# Design review: a minibinder for a gluconate 2-dehydrogenase subunit 3 family protein

The target is a gluconate 2-dehydrogenase subunit 3 family protein from Acidobacteriota.

Target sequence: MKRRDLLKLGASVATTPALGIAQEHNHAAAGTAKPAAEWTPELFDDHQNQTVIALVDLIIPATDTPGAKAALVNRHMDHILGAAPEDEKTSFREGLWWVDGYAIRKPGKPFASCTAAEQTAILKTLDAGTDPDTGRGHKFFQTLKGMTSRIYYATEIGFNELNKGGRVPPTFGCQHPEHA

Starting binder sequence: MLLEDVEEIDFIDADGFSIFVFKVNGKPFLVVVDDDGVYYYDYNDDSLTSDFNKEEIKELKKLYKKFQ

Backbone model:
């Protein structure tokens, strides 16, 4: 089994498995990135950006109209936070790490690597805020929902939806008709 | 251990569990500690393990206090 593997913070390096070495820092270059011609984050690293994309996509999803992902809310959020005071940057970054730490306990993967069903279940729990260990996650999620909504409706896409009579964005508590 | 290569470390106290976040060579790692155990995640290896021992947790706590 194990060797559990291998992993102390560097301890197992000596016999590095030669092959599964997609390692390195280079791997990002081949990743999922579309040629988004010139956008470069001011604050977010790659993982943080993917996590924010997943979060905003669940908060205002695409329906018969484009959602927060299509409106590039993550890029606007990066720009806004990049200009924010350091304690606000720190608080937001800690919220993203909190979400990952919560998800790593169950179901065992960081948030962005969870399935859509797992992500939805996590956010539903954070939105409810009733479990004893979710207080910080609840506060972070309330902040994130507010930011996502405000940014979305300031984009061209979101403004167009508002002019059509004000689409009410789904919240997590409202996505189930029979309501639990 | 090789914790001397840590460039930054944060601690998040999350009622019922704790999170250490640290970077080594620009890459993040998470250690999550709760009543049931210790979880370590390496984002480059996409692996989860509970191999952190009590001594390593103590070293992370000392390291965090030094960065304060």
């Amino acid at each position: 089994m194990k060797r559990r593997d291998l992993l102390k913070l560097g301890a197992s390096v000596a016999t590095t498995p030669a092959l599964g070495i997609a390692q390195e820092h280079n791997h990002a270059a081949a990743g999922t990135a579309k040629p988004a011609a010139e956008w470069t984050p001011e604050l977010f690293d790659d993982h943080q950006n993917q996590t924010v994309i997943a979060l905003v996509d669940l908060i205002i999803p695409a329906t018969d109209t484009p959602g927060a992902k299509a409106a590039l809310v993550n890029r606007h959020m990066d720009h806004i936070l990049g200009a924010a005071p350091e304690d606000e940057k720190t608080s937001f970054r800690e919220g993203l790490w909190w979400v990952d730490g919560y998800a790593i306990r169950k179901p065992g993967k960081p948030f962005a690597s969870c399935t859509a069903a797992e992500q939805t279940a996590i956010l539903k729990t954070l939105d409810a805020g009733t479990d004893p260990d979710t207080g910080r996650g609840h506060k972070f999620f309330q902040t994130l929902k507010g930011m996502t909504s405000r940014i979305y409706y300031a984009t061209e896409i979101g403004f167009n939806e508002l002019n059509k009579g004000g689409r009410v964005p789904p919240t997590f508590g409202c996505q189930h008709p029979e309501h639990a | 251990m090789l914790l001397e290569d840590v460039e930054e470390i944060d601690f998040i106290d999350a009622d019922g569990f704790s999170i250490f976040v640290f970077k080594v060579n620009g890459k993040p790692f998470l250690v999550v500690v709760d009543d049931d155990g210790v979880y370590y995640y390496d984002y480059n290896d996409d692996s989860l393990t509970s191999d952190f021992n009590k001594e390593e947790i103590k070293e992370l706590k000392k390291l965090y206090k030094k960065f304060q």

Every structure and binding outcome here is a computational prediction, and none has been measured.

## 1. Y43L

The first mutant carries Y43L. In a binder loop, Y43 rests against the target's H47, W97, D100 and P110 and forms a hydrogen bond with D100.

Introduced into this binder, Y43L is a large setback for predicted binding. The mutant cannot be placed reliably on the target, so its contacts are unknown. Leucine has neither the broad ring nor the hydroxyl of tyrosine, and either loss could matter. The starting design remains the running best.

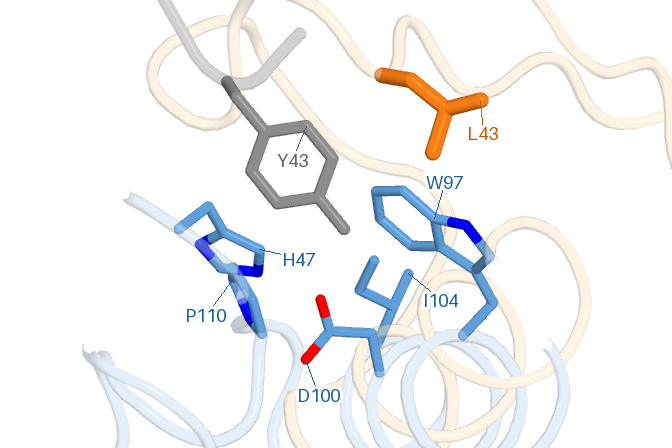
Y43L is overlaid on the earlier design's pose near target H47, W97, D100, I104 and P110, with the old side chain gray, the new one orange and target residues blue. In every panel, a dashed line is a polar contact in that particular model; the text counts only contacts that most of the models share.

## 2. D13E

D13E lengthens an acidic side chain in the binder's first strand. D13 forms a backbone hydrogen bond with target R136.

The predicted affinity conferred by D13E trails that of the running best by a wide margin. No dependable bound arrangement emerges. The original contact does not explain this, since glutamate offers the same backbone atoms. Aspartate may help shape the adjoining loop, as it often does near turns. D13 stays.

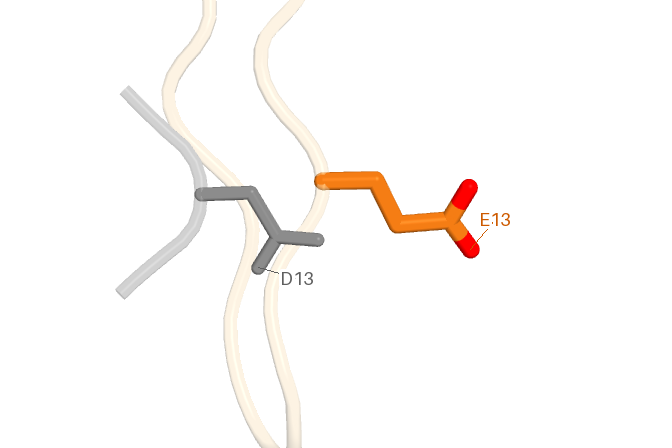
D13E is overlaid on the earlier design's pose, with no target residue near enough to be drawn.

## 3. A14E

A14E edits the binder loop just after the first strand, where the small methyl group of A14 lies against target W98.

The computed binding verdict on A14E: greatly worsened. The binder settles in a different position, and E14 makes no lasting contact with the target. Binder D13 loses its backbone bond to target R136, binder F17 leaves target D133, and binder Y43 leaves target W97. A longer, charged side chain probably suits the spot beside W98 poorly, and the disturbance spreads across the interface. A14 is kept.

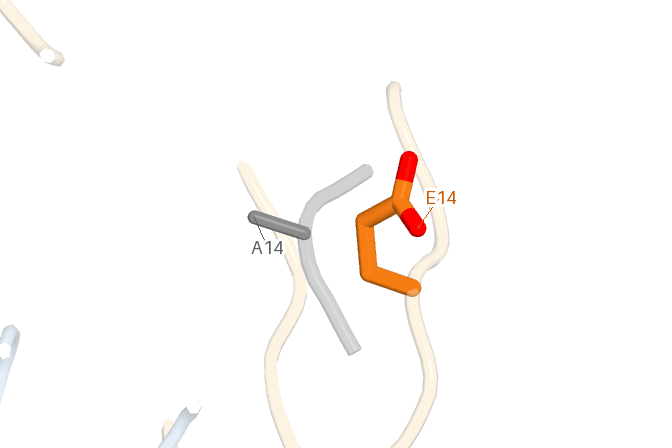
A14E is shown with the old binder overlaid on the new pose and no target residue close enough to draw.

## 4. Y43F

Y43F removes only the hydroxyl from binder Y43, the residue that meets target H47, W97 and P110 and hydrogen-bonds to target D100.

With Y43F installed, the binder is expected to prove far inferior. As with leucine, its position on the target is too uncertain to interpret. An aromatic ring alone appears insufficient, and the simplest reading of both mutants is that the hydroxyl's bond to D100 helps anchor the binder. The starting design is still the running best.

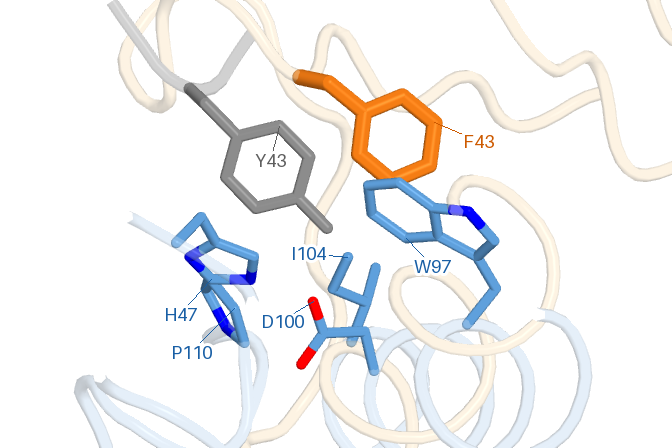
Y43F is overlaid on the earlier design's pose beside target H47, W97, D100, I104 and P110.

## 5. Y40L

Y40L replaces a tyrosine in the binder's fourth strand that has no consistent contact with the target.

Introduced into this binder, Y40L is an improvement for predicted binding. The modelled arrangement changes, and L40 meets M1 and L6 at the target's N-terminus. The binder's own M1 and F29 also reach target M1, while binder L3 reaches target S12. Leucine may offer a better nonpolar surface for this segment, although chain ends are often mobile and such contacts deserve caution. Y40L is carried forward in the new running best.

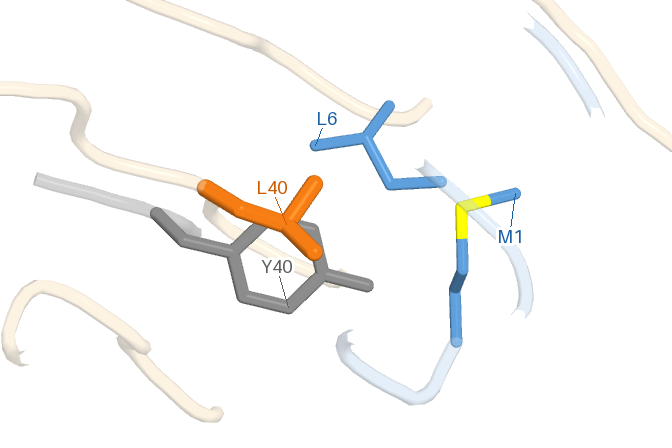
Y40L is shown beside target M1 and L6, with the old binder overlaid on the new pose.

## 6. L30M

L30M edits the binder's third strand. In the running best, L30 sits against W97, D100 and I104 on a target helix.

The modelled affinity conferred by L30M exceeds that of the running best. M30 touches the same residues, but the binder repositions. Its D10 gains contact with target W97 and its V32 with target I104, while its M1, L3 and F22 lose contact with target M1, S12 and L9, respectively. Methionine is still nonpolar but is unbranched and more flexible, which may let the sheet settle more comfortably against the helix. The mutant becomes the running best, with both Y40L and L30M.

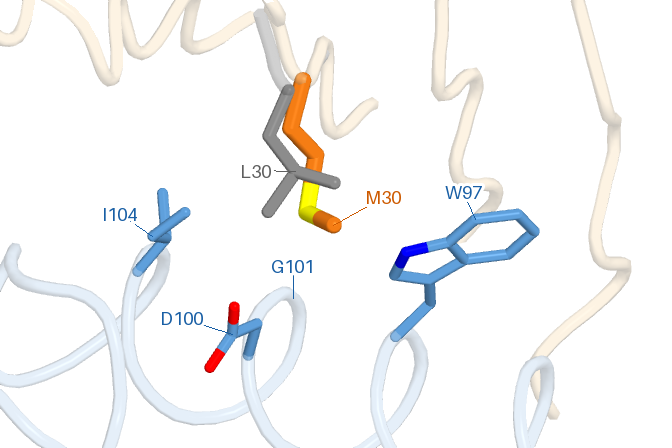
L30M is shown with target W97, D100, G101 and I104.

## 7. D10E, A14G and Y43M

This mutant combines D10E, A14G and Y43M. Beforehand, D10 in the binder's first strand touches target W97, and binder A14 only grazes target W98, D133 and R136. Binder Y43 contacts target H47 and P110 and hydrogen-bonds to D100.

The predicted binding verdict on the three edits together: much worsened. Several new contacts nonetheless appear. E10 forms a salt bridge with target R93 and a hydrogen bond with W97, and G14 makes a backbone hydrogen bond with W98. Binder Y41 reaches target K109 and binder D46 hydrogen-bonds to target S113, though binder F17 leaves target D133.

M43 keeps H47 and P110 but lacks the bond to D100. That loss fits the earlier results at this position, but the edits are not tested separately, so none can be assigned the blame. All three are dropped.

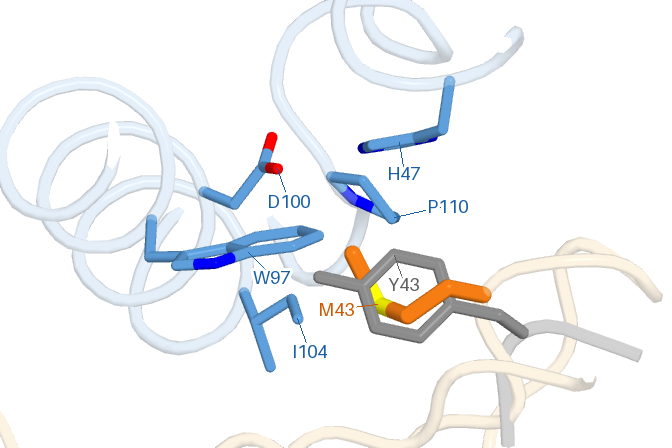
Y43M is shown with target H47, W97, D100, I104 and P110.

## 8. I19Q

I19Q places an amide in the binder's second strand, where I19 lies against target W98 and G101.

With I19Q installed, the binder is predicted to be far inferior. The model finds no trustworthy placement for it. Glycine leaves an open patch on the target helix, which isoleucine can cover while touching the neighboring tryptophan. Glutamine would probably bury polar atoms there without good partners, and it also favors a strand less than isoleucine does. I19 is retained.

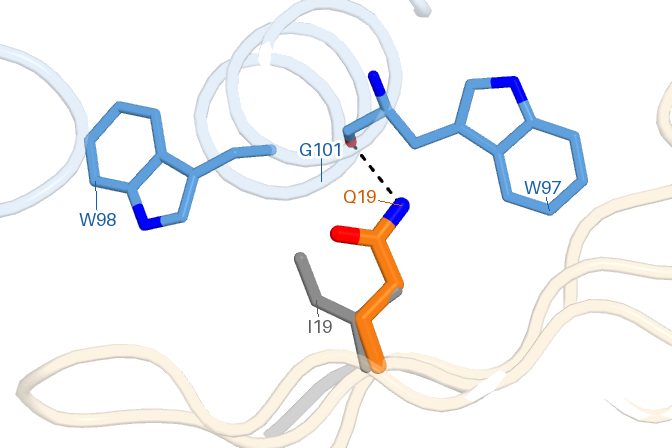
I19Q is shown with target W97, W98 and G101.

## 9. P28Q, Y39R and K54D

P28Q edits the binder's third strand, Y39R its fourth strand and K54D its helix. Neither P28 nor K54 maintains contact with the target, and Y39 only brushes target I104.

Introduced together, these edits are an improvement for computed binding. Q28 reaches target W97, R39 lies along target I104 and R105, and D54 stays out of the interface. Binder D10 loses contact with target W97, and binder D15 with target D133.

Glutamine can lay its amide against an aromatic ring, and replacing proline may regularize the strand. Arginine's long stem can cover a nonpolar side chain such as I104. Either could contribute, but the gain belongs to the set, and all three edits enter the running best.

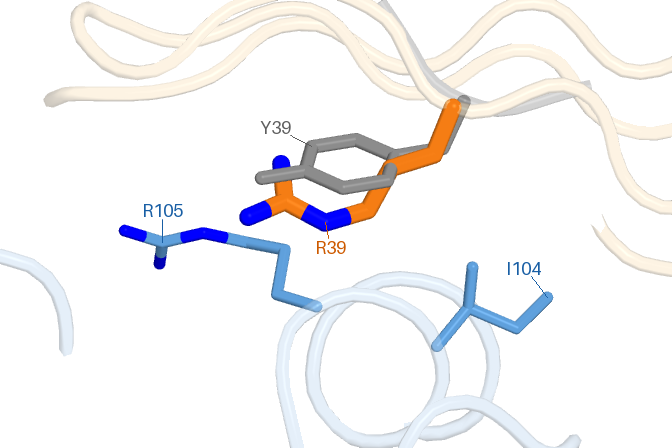
Y39R is shown with target I104 and R105.

## 10. Q28L

Q28L replaces the newly introduced glutamine in the binder's third strand, which touches target W97.

The expected affinity conferred by Q28L falls far short of that of the running best. L28 still touches W97, so the local contact does not explain the drop. Elsewhere, binder D10 moves against W97 and close to the like-charged target E94. Binder D13 loses its backbone bond to target R136, and binder D34 no longer lies snugly against target R105. These changes suggest that the branched leucine seats the sheet less well. Q28 stays.

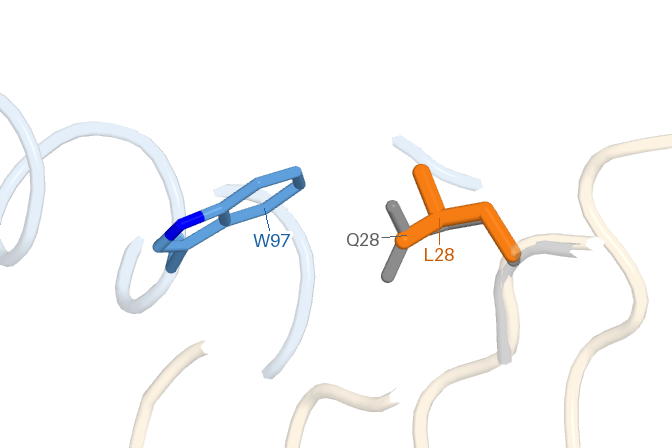
Q28L is shown with target W97.

## 11. M30R

M30R edits the middle of the binder's third strand. In the running best, M30 covers target W97, D100, G101 and I104.

The modelled binding verdict on M30R: sharply worsened. No credible bound structure results. Although target D100 might seem a natural partner for arginine, the surroundings are largely nonpolar. Leucine and methionine both fit here, so the likely problem is burying a bulky, charged group. M30 is kept.

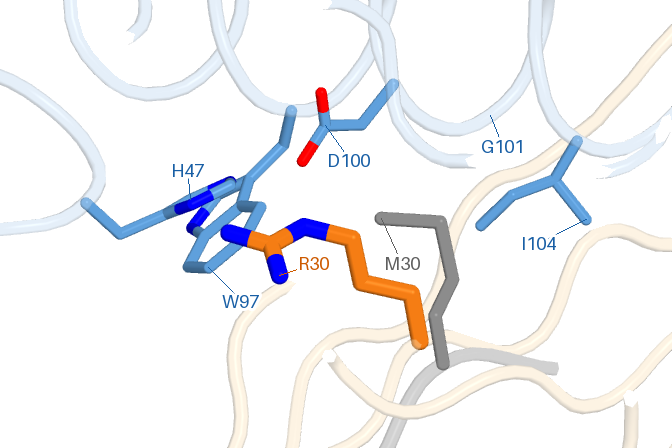
M30R is overlaid on the earlier design's pose near target H47, W97, D100, G101 and I104.

## 12. R39E

R39E reverses a charge in the binder's fourth strand, where R39 runs alongside target I104 and R105.

With R39E installed, the binder is expected to be a far inferior one. E39 makes only glancing contact with those residues and forms no salt bridge with R105. Binder F17 also loses target D133, and binder D34 loses its close fit against R105. Reach and shape seem to matter more here than opposite charge, especially as D34 already gives R105 an acidic partner. R39 remains.

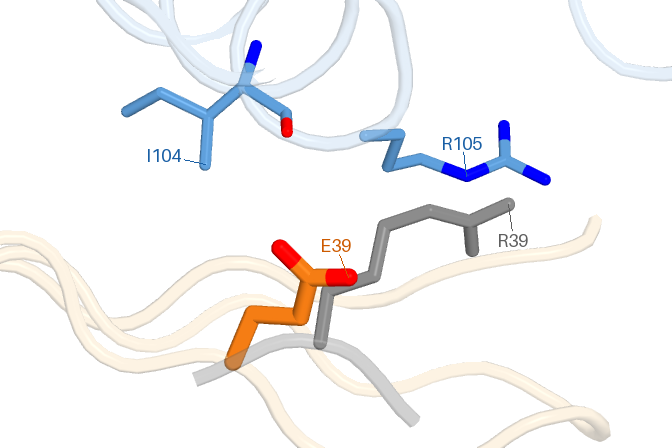
R39E is shown with target I104 and R105.

## 13. V32F

V32F enlarges a nonpolar residue in the binder's third strand. V32 fits against target G101, I104 and R105.

Introduced into this binder, V32F is a setback for predicted binding. F32 retains the same partners, and binder D10 gains contact with target R93 and W97, including a hydrogen bond to W97. However, binder I19 loses target W98 and G101, and binder F17 loses target D133. The larger ring probably props the neighboring strand away from the target helix. The running best keeps V32.

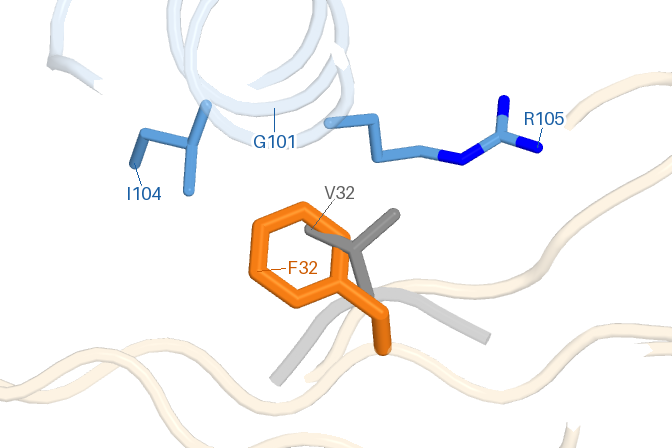
V32F is shown with target G101, I104 and R105.

## 14. Y41M

Y41M replaces a tyrosine in the binder's fourth strand that spans target I104 and the loop residue P110.

The computed affinity conferred by Y41M lies far below that of the running best. M41 touches both residues, but binder M30 leaves target I104, binder D34 fits less closely against target R105, and binder Y43 loses its hydrogen bond to target D100. Binder I9 gains target W97, while binder D10 presses against the like-charged target E94. The rigid ring of Y41 may hold its neighbors in position in a way that methionine cannot. Y41 stays.

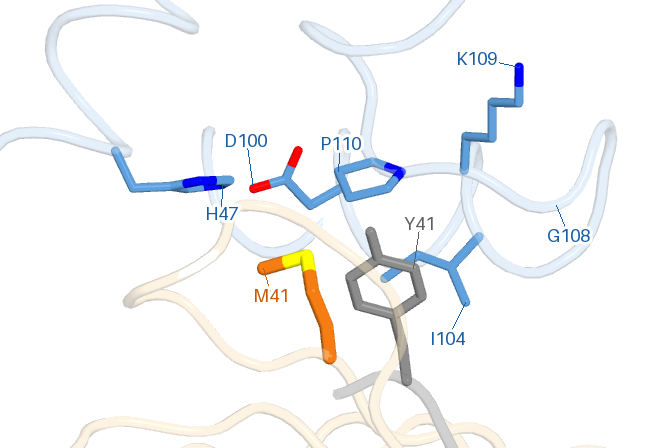
Y41M is shown with target H47, D100, I104, G108, K109 and P110.

## 15. D34E

D34E lengthens an acid in the binder's third strand. D34 rests against target R105 and forms a salt bridge with it.

The predicted binding verdict on D34E: essentially steady. E34 preserves both the close contact and the salt bridge, probably because the flexible arginine can meet either acid. With no clear gain, the running best keeps D34.

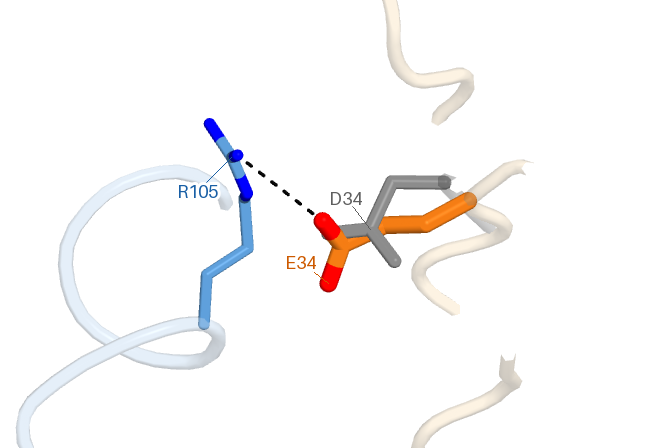
D34E is shown with target R105.

## The resulting design

The best design overall is the mutant from trial 9, carrying P28Q, L30M, Y39R, Y40L and K54D. It is predicted to bind far better than the starting design, and its interface is modelled with confidence. Neither L40 nor D54 is part of that interface, so the early contacts with the target's N-terminus are not a dependable explanation for the benefit of Y40L.

Final binder sequence: MLLEDVEEIDFIDADGFSIFVFKVNGKQFMVVVDDDGVRLYDYNDDSLTSDFNDEEIKELKKLYKKFQ

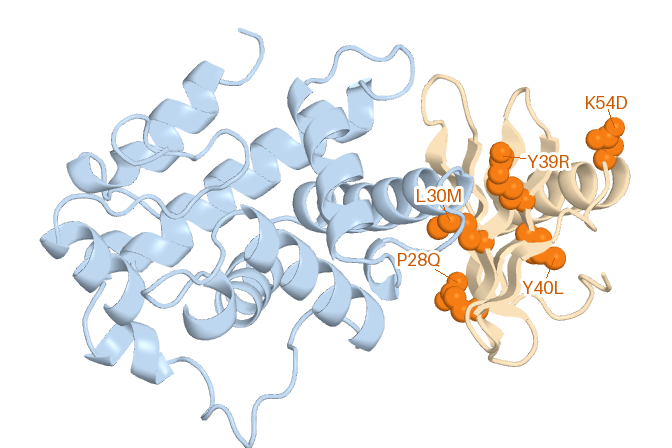
The whole final complex is shown with the target pale blue, the binder pale orange and side chains that differ from the start as orange spheres.

## What this target wants from a binder

The predictions favor a sheet laid across the target helix that bears W97, W98, G101, I104 and R105. The center calls for nonpolar side chains of moderate size: isoleucine at binder position 19, methionine at 30 and valine at 32. Binder I12, V21 and F17 add cover over the tryptophans, although they are not varied here. Binder position 14, beside target W98, does better with alanine than with glutamate.

Toward target P110, the predictions favor tyrosines at binder positions 41 and 43, the first apparently for its ring and the second for its hydroxyl bond to target D100. Around target R105, they favor either acid at binder position 34 and arginine over glutamate at 39. Glutamine is preferred to leucine at binder position 28, and aspartate to glutamate at 13, where a backbone bond reaches target R136. Binder D10 adds a salt bridge to target R93.

The modelled results argue against polar or charged groups at binder positions 19 and 30, an aromatic ring at 32, and loss of the hydroxyl at 43. They also warn against judging an edit by its own contacts, since Q28L, V32F and Y41M all keep their partners yet are predicted to bind worse as contacts elsewhere give way.